Interviewer: The target is 5'-deoxynucleotidase from Archaea, in a sequence that may be one domain of it: MNIEADDEEERERLHKCLRLKKVVRAGWTRFPIENPESVAAHSWGMALTALLTCPPELDREKVITLALIHDLAEVIVGDITPFDGVSKEDKRVQEEQALAKILGNHPRSDELQSMWQEFEDRTTPEGEFVSDLDKLDMGLQAEIYEQDFNLNLDEFTISSHRLVKNPNLASLLKTF
The starting design is a 65-residue minibinder: MKKLSEEEIKEEVSKLLEGSSEKNEKFLKKAFEVFKKFVAEYYGFDGLTGESIEEALDFLDWYLS

Structure prediction before any mutation:
Amino acid sequence: MNIEADDEEERERLHKCLRLKKVVRAGWTRFPIENPESVAAHSWGMALTALLTCPPELDREKVITLALIHDLAEVIVGDITPFDGVSKEDKRVQEEQALAKILGNHPRSDELQSMWQEFEDRTTPEGEFVSDLDKLDMGLQAEIYEQDFNLNLDEFTISSHRLVKNPNLASLLKTF
Amino acid sequence: MKKLSEEEIKEEVSKLLEGSSEKNEKFLKKAFEVFKKFVAEYYGFDGLTGESIEEALDFLDWYLS
Repeated sequence: MNIEADDEEERERLHKCLRLKKVVRAGWTRFPIENPESVAAHSWGMALTALLTCPPELDREKVITLALIHDLAEVIVGDITPFDGVSKEDKRVQEEQALAKILGNHPRSDELQSMWQEFEDRTTPEGEFVSDLDKLDMGLQAEIYEQDFNLNLDEFTISSHRLVKNPNLASLLKTF
Repeated sequence: MKKLSEEEIKEEVSKLLEGSSEKNEKFLKKAFEVFKKFVAEYYGFDGLTGESIEEALDFLDWYLS
């Protein structure tokens, strides 16, 4: 491979992004779940679900892009919880700065940051759909962990039912 | 510190679950027990005066995410 300044910068960016595979989803660490999923695994699950469930009136490429990047900042800031001493407002600022740092002067940097803001603000139907995918993935993953580890994770399923607004997505969650 | 009665918690949690995609009796009972436990624990901390049940439950949702 011919490594020039642009190639080296892209290589470094990809190294940073791919470390998302090592960022553990913090919500699972409270339970005896061996090798809990990474944020990258969660983002992949959302993208796969988007591929299978995105309705034709939505921009599927945009939905899948959002699924893949929505938590990318966590490679720098981690999966911030309410017990980390950070307000929701400060969390958002830290994530905005982290995403901007990761993307730098990549040709799609402004586009991807704008799409991320749409997700955070729920200003488009695609952003709303991805928000639902995020909470659906949590609930479905909890069902899998309940089976694999013989646990009671009802609080995740209950939260997903409360937060997923799209009825076609919510119908995929287990019932009680 | 304000301690909410079980009936006050139940009433507020029921209102917050009106928009839930699941509404059967078993779901509502489990949701009440989860929320009651968290809300009671949350209001047991010093410095939580004046917070609503809705705020406590939004905190829980963030905690789970």
Every structure and every binding outcome discussed here comes from a structure prediction model, not from a laboratory measurement.
First step: E22T + F35M + L57K. In the binder, E22 is a loop residue lying against the target's H161, F35 on helix 2 touches I158, and L57 on helix 3 only grazes R162. Quick question: does the trio make the binder bind the target better?

Designer: No, it is predicted to bind far worse, so the incumbent stays. None of the three new side chains is placed with confidence. L57K brings a positive charge towards the target's positive R162, which may hurt, but the three substitutions can't be separated.

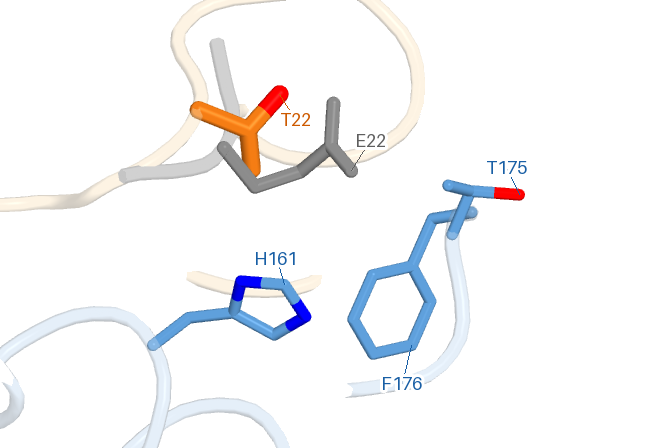
Close-up of E22T, with the old side chain gray, the new one orange and the target's H161, T175 and F176 blue. Here and below, any dashes link polar atoms that lie close in one sampled model; only those that persist from model to model count as bonds in the text.

Interviewer: Next is E22N alone, at the loop position that rests against the target's H161. My colleague thinks this variant binds more poorly than the incumbent. Is that true?

Designer: No, predicted binding is comparable, and the incumbent is kept. N22 still lies against H161. Nearby, the binder's S20 loses its hydrogen bond to the backbone of H161, while V34 gains a contact with D154. The contact at H161 probably doesn't depend on a negative charge.

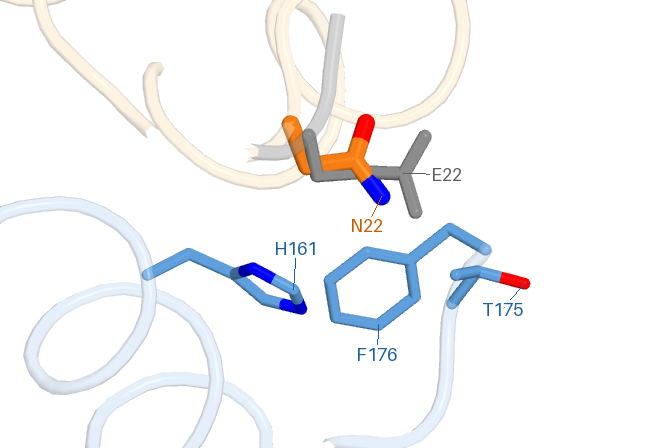
Close-up of E22N, with the target's H161, T175 and F176.

Interviewer: A31W + F35W puts two tryptophans on helix 2, where A31 and F35 both touch the target's I158. If adopted, would the pair be worth keeping for binding?

Designer: No, predicted binding declines sharply with it, and the incumbent stands. Neither tryptophan has a reliable position. The likely problem is bulk, above all where tiny A31 sat, though the pair was only tried together.

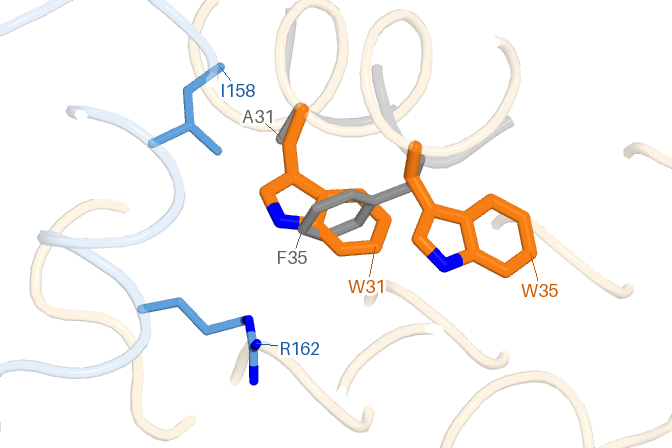
Close-up of A31W and F35W, with the target's I158 and R162.

Interviewer: Now F27L. F27 is on helix 2 and touches the target's I158, H161 and F176. Tag the variant: better, worse or tie?

Designer: Worse, by prediction, so F27 stays. The model gives L27 no dependable contacts. Leucine is greasy too, but it has no aromatic ring to set among H161 and F176, and that may be what is missed.

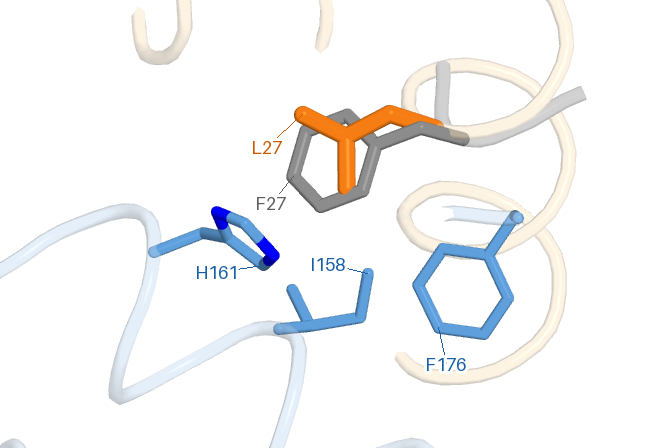
Close-up of F27L, with the target's I158, H161 and F176.

Interviewer: Same position, same three target neighbors, but F27I. Does this one make the binder bind better?

Designer: No, it is predicted to bind worse, and the incumbent is unchanged. I27 isn't confidently placed either. Like leucine, isoleucine is hydrophobic but lacks the ring, so the same inference fits.

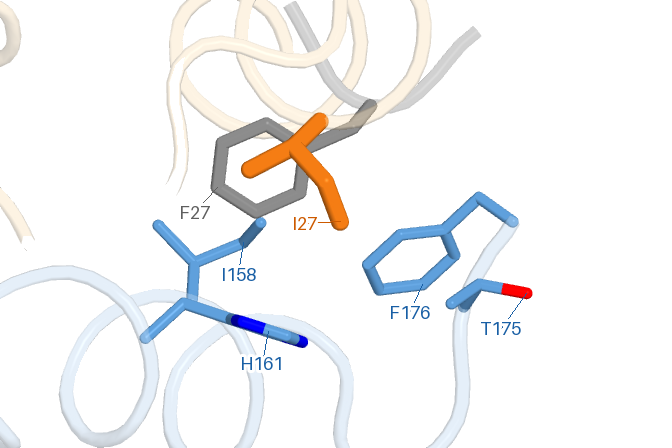
Close-up of F27I, with the target's I158, H161, T175 and F176.

Interviewer: D61K + S65R works at the end of the binder. On helix 3, D61 hydrogen-bonds to the target's S159, forms a salt bridge with R162 and touches L163. S65, the last residue, hydrogen-bonds to K135. My colleague expects poorer binding than the incumbent. Your opinion?

Designer: Your colleague is right: the prediction is far worse, and neither substitution is carried forward. Neither new side chain is held in a trustworthy position. Both bring positive charge to places where the target is already positive, at R162 and K135, so repulsion is a reasonable inference for the pair.

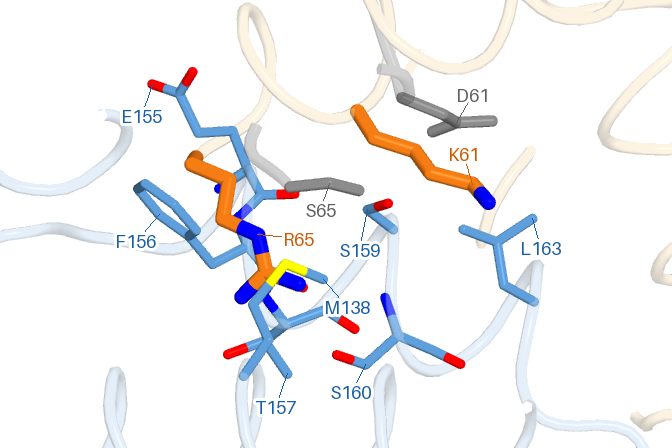
Close-up of D61K and S65R, the variant laid onto the earlier design's pose, with the target's M138, E155, F156, T157, S159, S160 and L163.

Interviewer: Y42F + Y63M next. Y42, on helix 2, has no steady contact with the target. Y63, on helix 3, hydrogen-bonds to R30 and lies against R30, P82 and F83. Would the pair be worth keeping?

Designer: Yes, predicted binding improves, and the design with both becomes the incumbent. F42 now touches the target's R30 and F83. M63 gives up the hydrogen bond but keeps all three neighbors, and L57 picks up R162. More greasy contact around F83 may be what helps, though the two substitutions aren't separated.

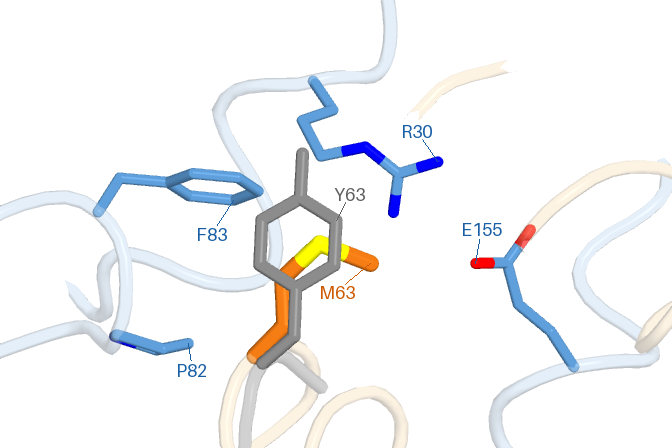
Close-up of Y63M, with the target's R30, P82, F83 and E155.

Interviewer: On that new incumbent, L64N. L64 is on helix 3 and rests against the target's E155 and F156. Better, worse or tie?

Designer: Worse, by prediction, so L64 stays. The contacts don't explain it: N64 keeps both neighbors and adds hydrogen bonds to R30 and E155, while V34 gains D154 and L60 gains E155.

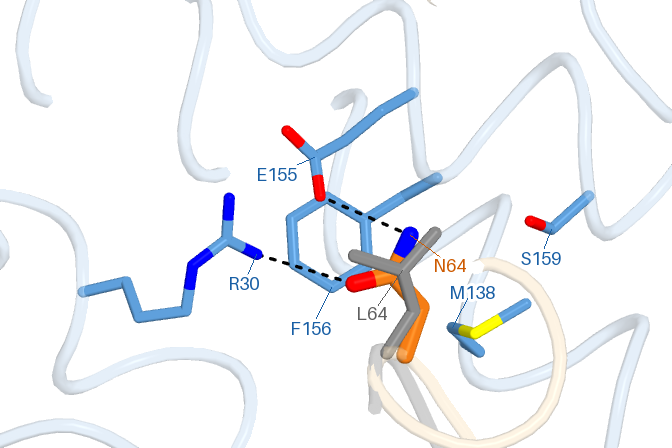
Close-up of L64N, with the target's R30, M138, E155, F156 and S159.

Interviewer: N24I + S65L makes two polar loop residues greasy. N24 is only marginally in touch with the target's F176. S65 hydrogen-bonds through its backbone to R25 and through its side chain to K135. Does binding go up?

Designer: No, it is predicted to fall a long way, and the incumbent remains. Neither new side chain is modelled with confidence. Leucine can't replace the side-chain hydrogen bond to K135, which may matter, but N24I came along with it.

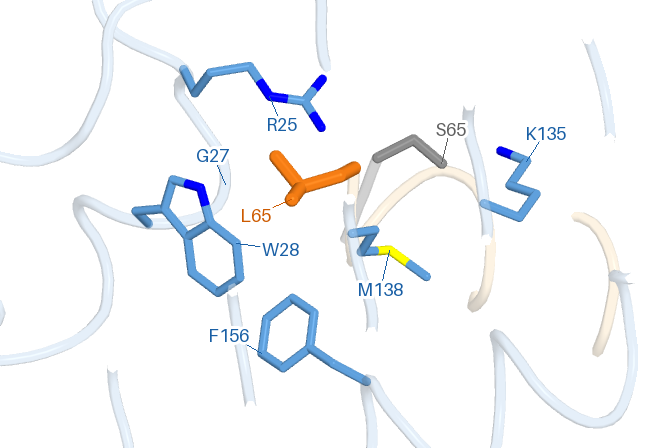
Close-up of S65L, with the target's R25, G27, W28, K135, M138 and F156.

Interviewer: K26Y + W62T. On helix 2, K26 touches the target's F176. On helix 3, W62 hydrogen-bonds to the backbone of I80 and covers T81, P82, K88 and K91. Does this variant bind more poorly than the incumbent, as my colleague believes?

Designer: Yes, it is predicted to bind worse, so both original residues stay. Y26 still meets F176, but T62 reaches only P82. Elsewhere E22 gains F176 and D58 loses its salt bridge with R162. A small threonine can't cover what the tryptophan covered, which is the likelier cause, though not an isolated one.

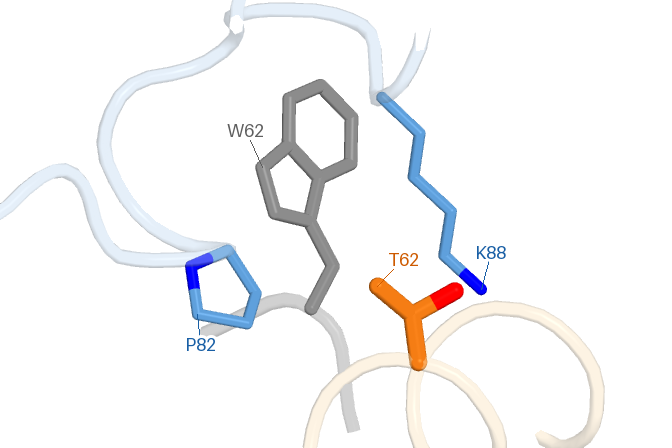
Close-up of W62T, the old binder laid onto the new pose, with the target's P82 and K88.

Interviewer: Back to helix 2 for F27H, where F27 touches the target's I158, H161 and F176. If adopted, is it worth keeping?

Designer: No, predicted binding declines, and F27 is retained. H27 touches the same three residues, while L17 loses R162. Histidine has a ring but is more polar than phenylalanine, so this position seems to want a side chain both aromatic and greasy.

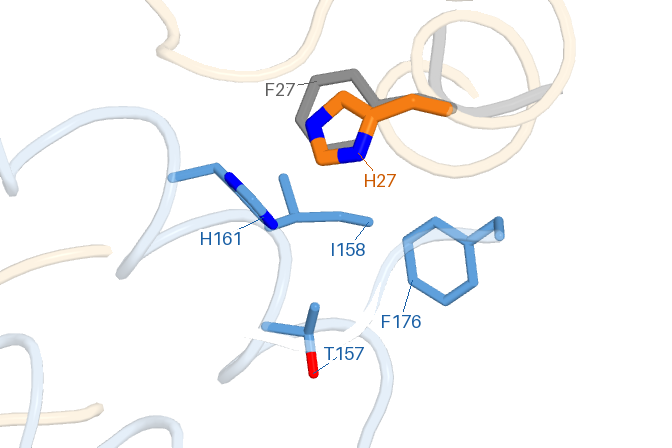
Close-up of F27H, with the target's T157, I158, H161 and F176.

Interviewer: D61E + L64N. D61 has its hydrogen bond to the target's S159, its salt bridge with R162 and its contact with L163; L64 lies against E155 and F156. Which tag?

Designer: Worse, and by a wide margin in the prediction, so the incumbent holds. E61 keeps R162 and L163 but loses the bond to S159. N64 hydrogen-bonds to R30 and E155, L16 gains a backbone hydrogen bond to R162, and V34 gains D154. L64N alone was predicted worse on this same incumbent, but less severely, so the longer glutamate probably adds harm.

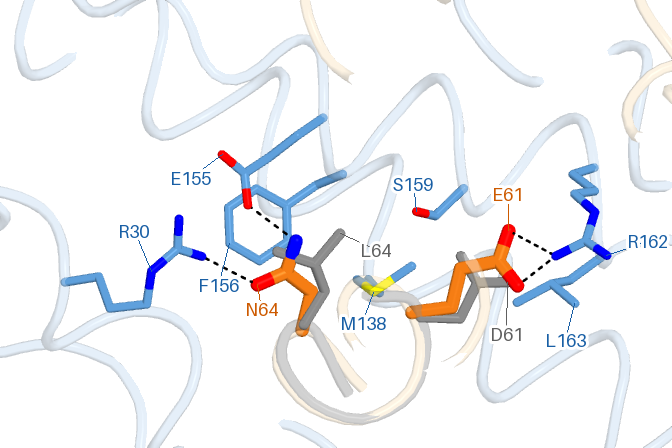
Close-up of L64N and D61E, with the target's R30, M138, E155, F156, S159, R162 and L163.

Interviewer: K30D + M63L. K30, on helix 2, forms a salt bridge with the target's D154 and touches F176; M63 sits against R30, P82 and F83. Does the pair bind better?

Designer: No, far worse by prediction, and neither is carried forward. Both new side chains lack a confident placement. K30D sets a negative charge facing the negative D154, so repulsion is the likely reason, though M63L can't be cleared.

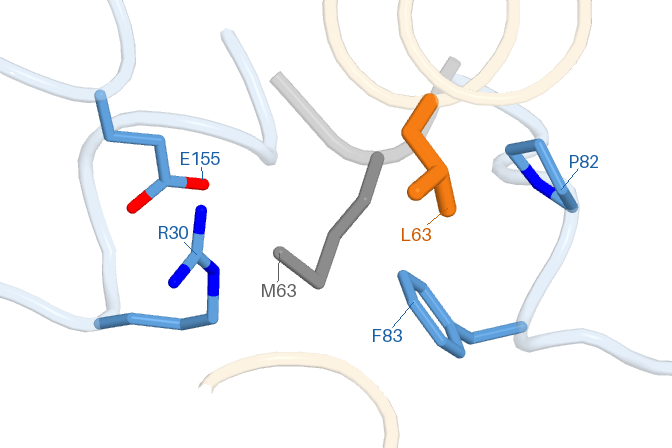
Close-up of M63L, with the target's R30, P82, F83 and E155.

Interviewer: S21I + K30E + L57Q. In the loop, S21 hydrogen-bonds to the target's H161 through both backbone and side chain. K30 pairs with D154 and touches F176, and L57 touches R162. My colleague says this is poorer than the incumbent. Agreed?

Designer: Agreed, it is predicted to be far poorer, and the incumbent stays. No new side chain is reliably placed. K30E again opposes D154 with a like charge, and isoleucine can't make the serine's side-chain hydrogen bonds. Which loss weighs most is unknown.

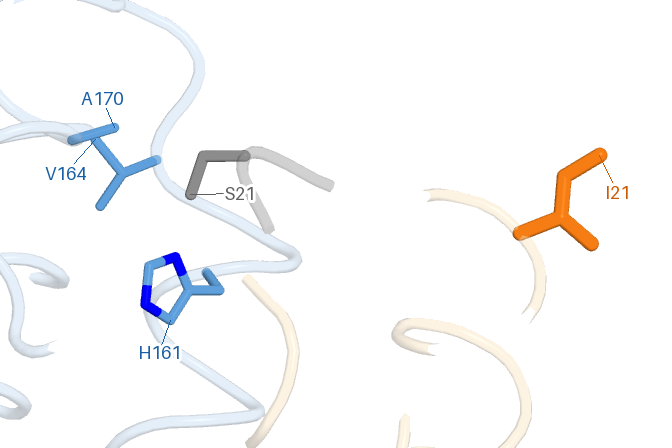
Close-up of S21I, the variant laid onto the earlier design's pose, with the target's H161, V164 and A170.

Interviewer: F59L, on helix 3. F59 touches the target's P82 and F83. Worth keeping?

Designer: Yes, predicted binding improves, and F59L joins Y42F and Y63M in the incumbent. L59 touches P82 but no longer F83, so the contacts don't explain the gain. Leucine at least keeps the position greasy.

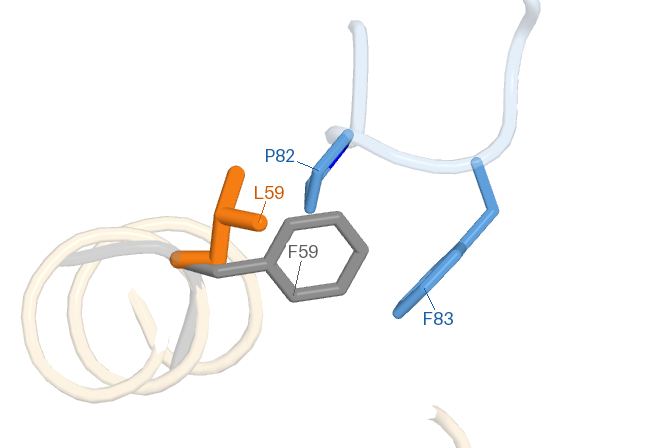
Close-up of F59L, with the target's P82 and F83.

Interviewer: With F59L in place, L64N by itself once more, L64 still resting against the target's E155 and F156. Better, worse or tie?

Designer: Worse, by prediction, and L64 stays. N64 keeps both neighbors and hydrogen-bonds to R30, S159 and E155, including E155's backbone. D61 gains contact with S159, but N24 loses its hydrogen bond to the backbone of F176, and L57 loses R162. Those two losses may outweigh the new bonds.

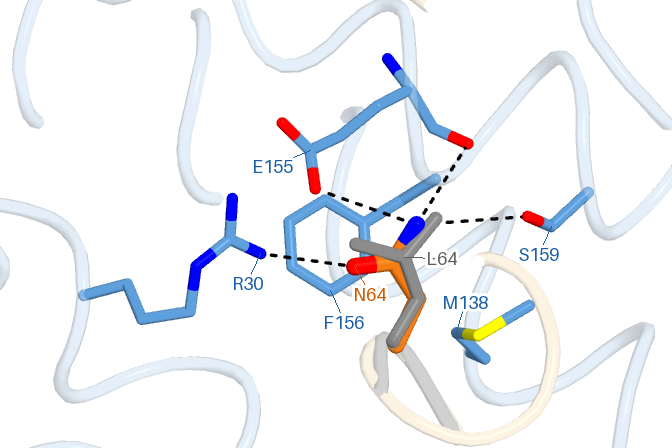
Close-up of L64N in the F59L background, with the target's R30, M138, E155, F156 and S159.

Interviewer: L17F + L57Y + L64N. L17 on helix 1 and L57 on helix 3 both touch the target's R162, and L64 touches E155 and F156. Does binding go up?

Designer: Yes, it is predicted to go up, and all three substitutions enter the incumbent. F17 reaches I158 as well as R162, Y57 stays on R162, and N64 makes the same hydrogen bonds as in the previous step. L16 gains a backbone hydrogen bond to R162, S20 bonds to the backbone of H161, and E22 gains F176, while K26 loses it. Since L64N alone was predicted worse on this same incumbent, the gain must depend on L17F, L57Y or both, perhaps through their larger aromatic surfaces.

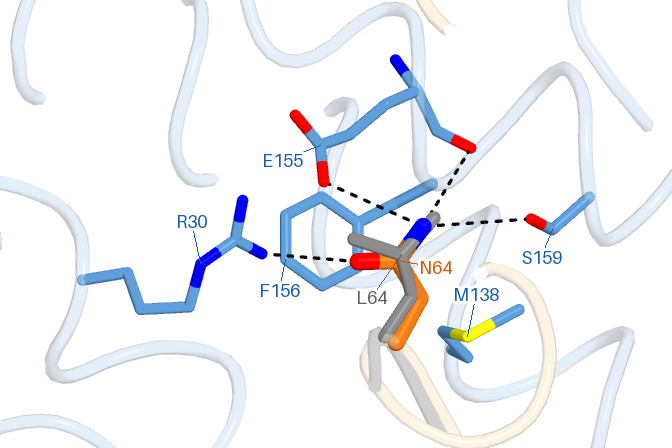
Close-up of L64N in the variant with L17F and L57Y, with the target's R30, M138, E155, F156 and S159.

Interviewer: Which design finishes as the overall best?

Designer: This last one, carrying L17F, Y42F, L57Y, F59L, Y63M and L64N. It is predicted to bind far better than the start: MKKLSEEEIKEEVSKLFEGSSEKNEKFLKKAFEVFKKFVAEFYGFDGLTGESIEEAYDLLDWMNS

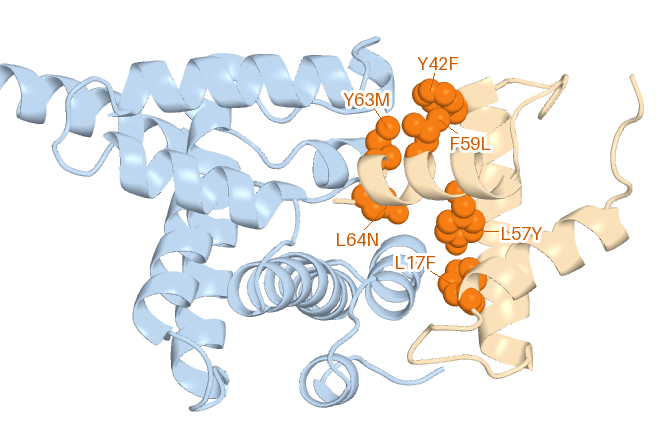
The whole final complex, target pale blue and binder pale orange, with the side chains that differ from the start as orange spheres.

Interviewer: So what does this target want from a binder?

Designer: The predictions favor a greasy aromatic at 27, among the target's I158, H161 and F176; leucine, isoleucine and histidine all fall short there. They favor charges that oppose the target's: K30 facing D154, and D61 facing R162, where even glutamate looks doubtful. Avoid acids at 30 and, more tentatively, lysine at 57 or 61.

Near P82 and F83, hydrophobic side chains suit the surface: leucine at 59, and F42 with M63 as a pair. Keep W62 broad and A31 small, though both lessons come from combined substitutions. S21 and S65 are best left as small hydrogen-bonding residues, with the same caution. Position 22 tolerates asparagine.

Around R162, F17 and Y57 look favorable together. N64 is predicted to help only in their company, so a substitution that fails alone can still belong in a better design.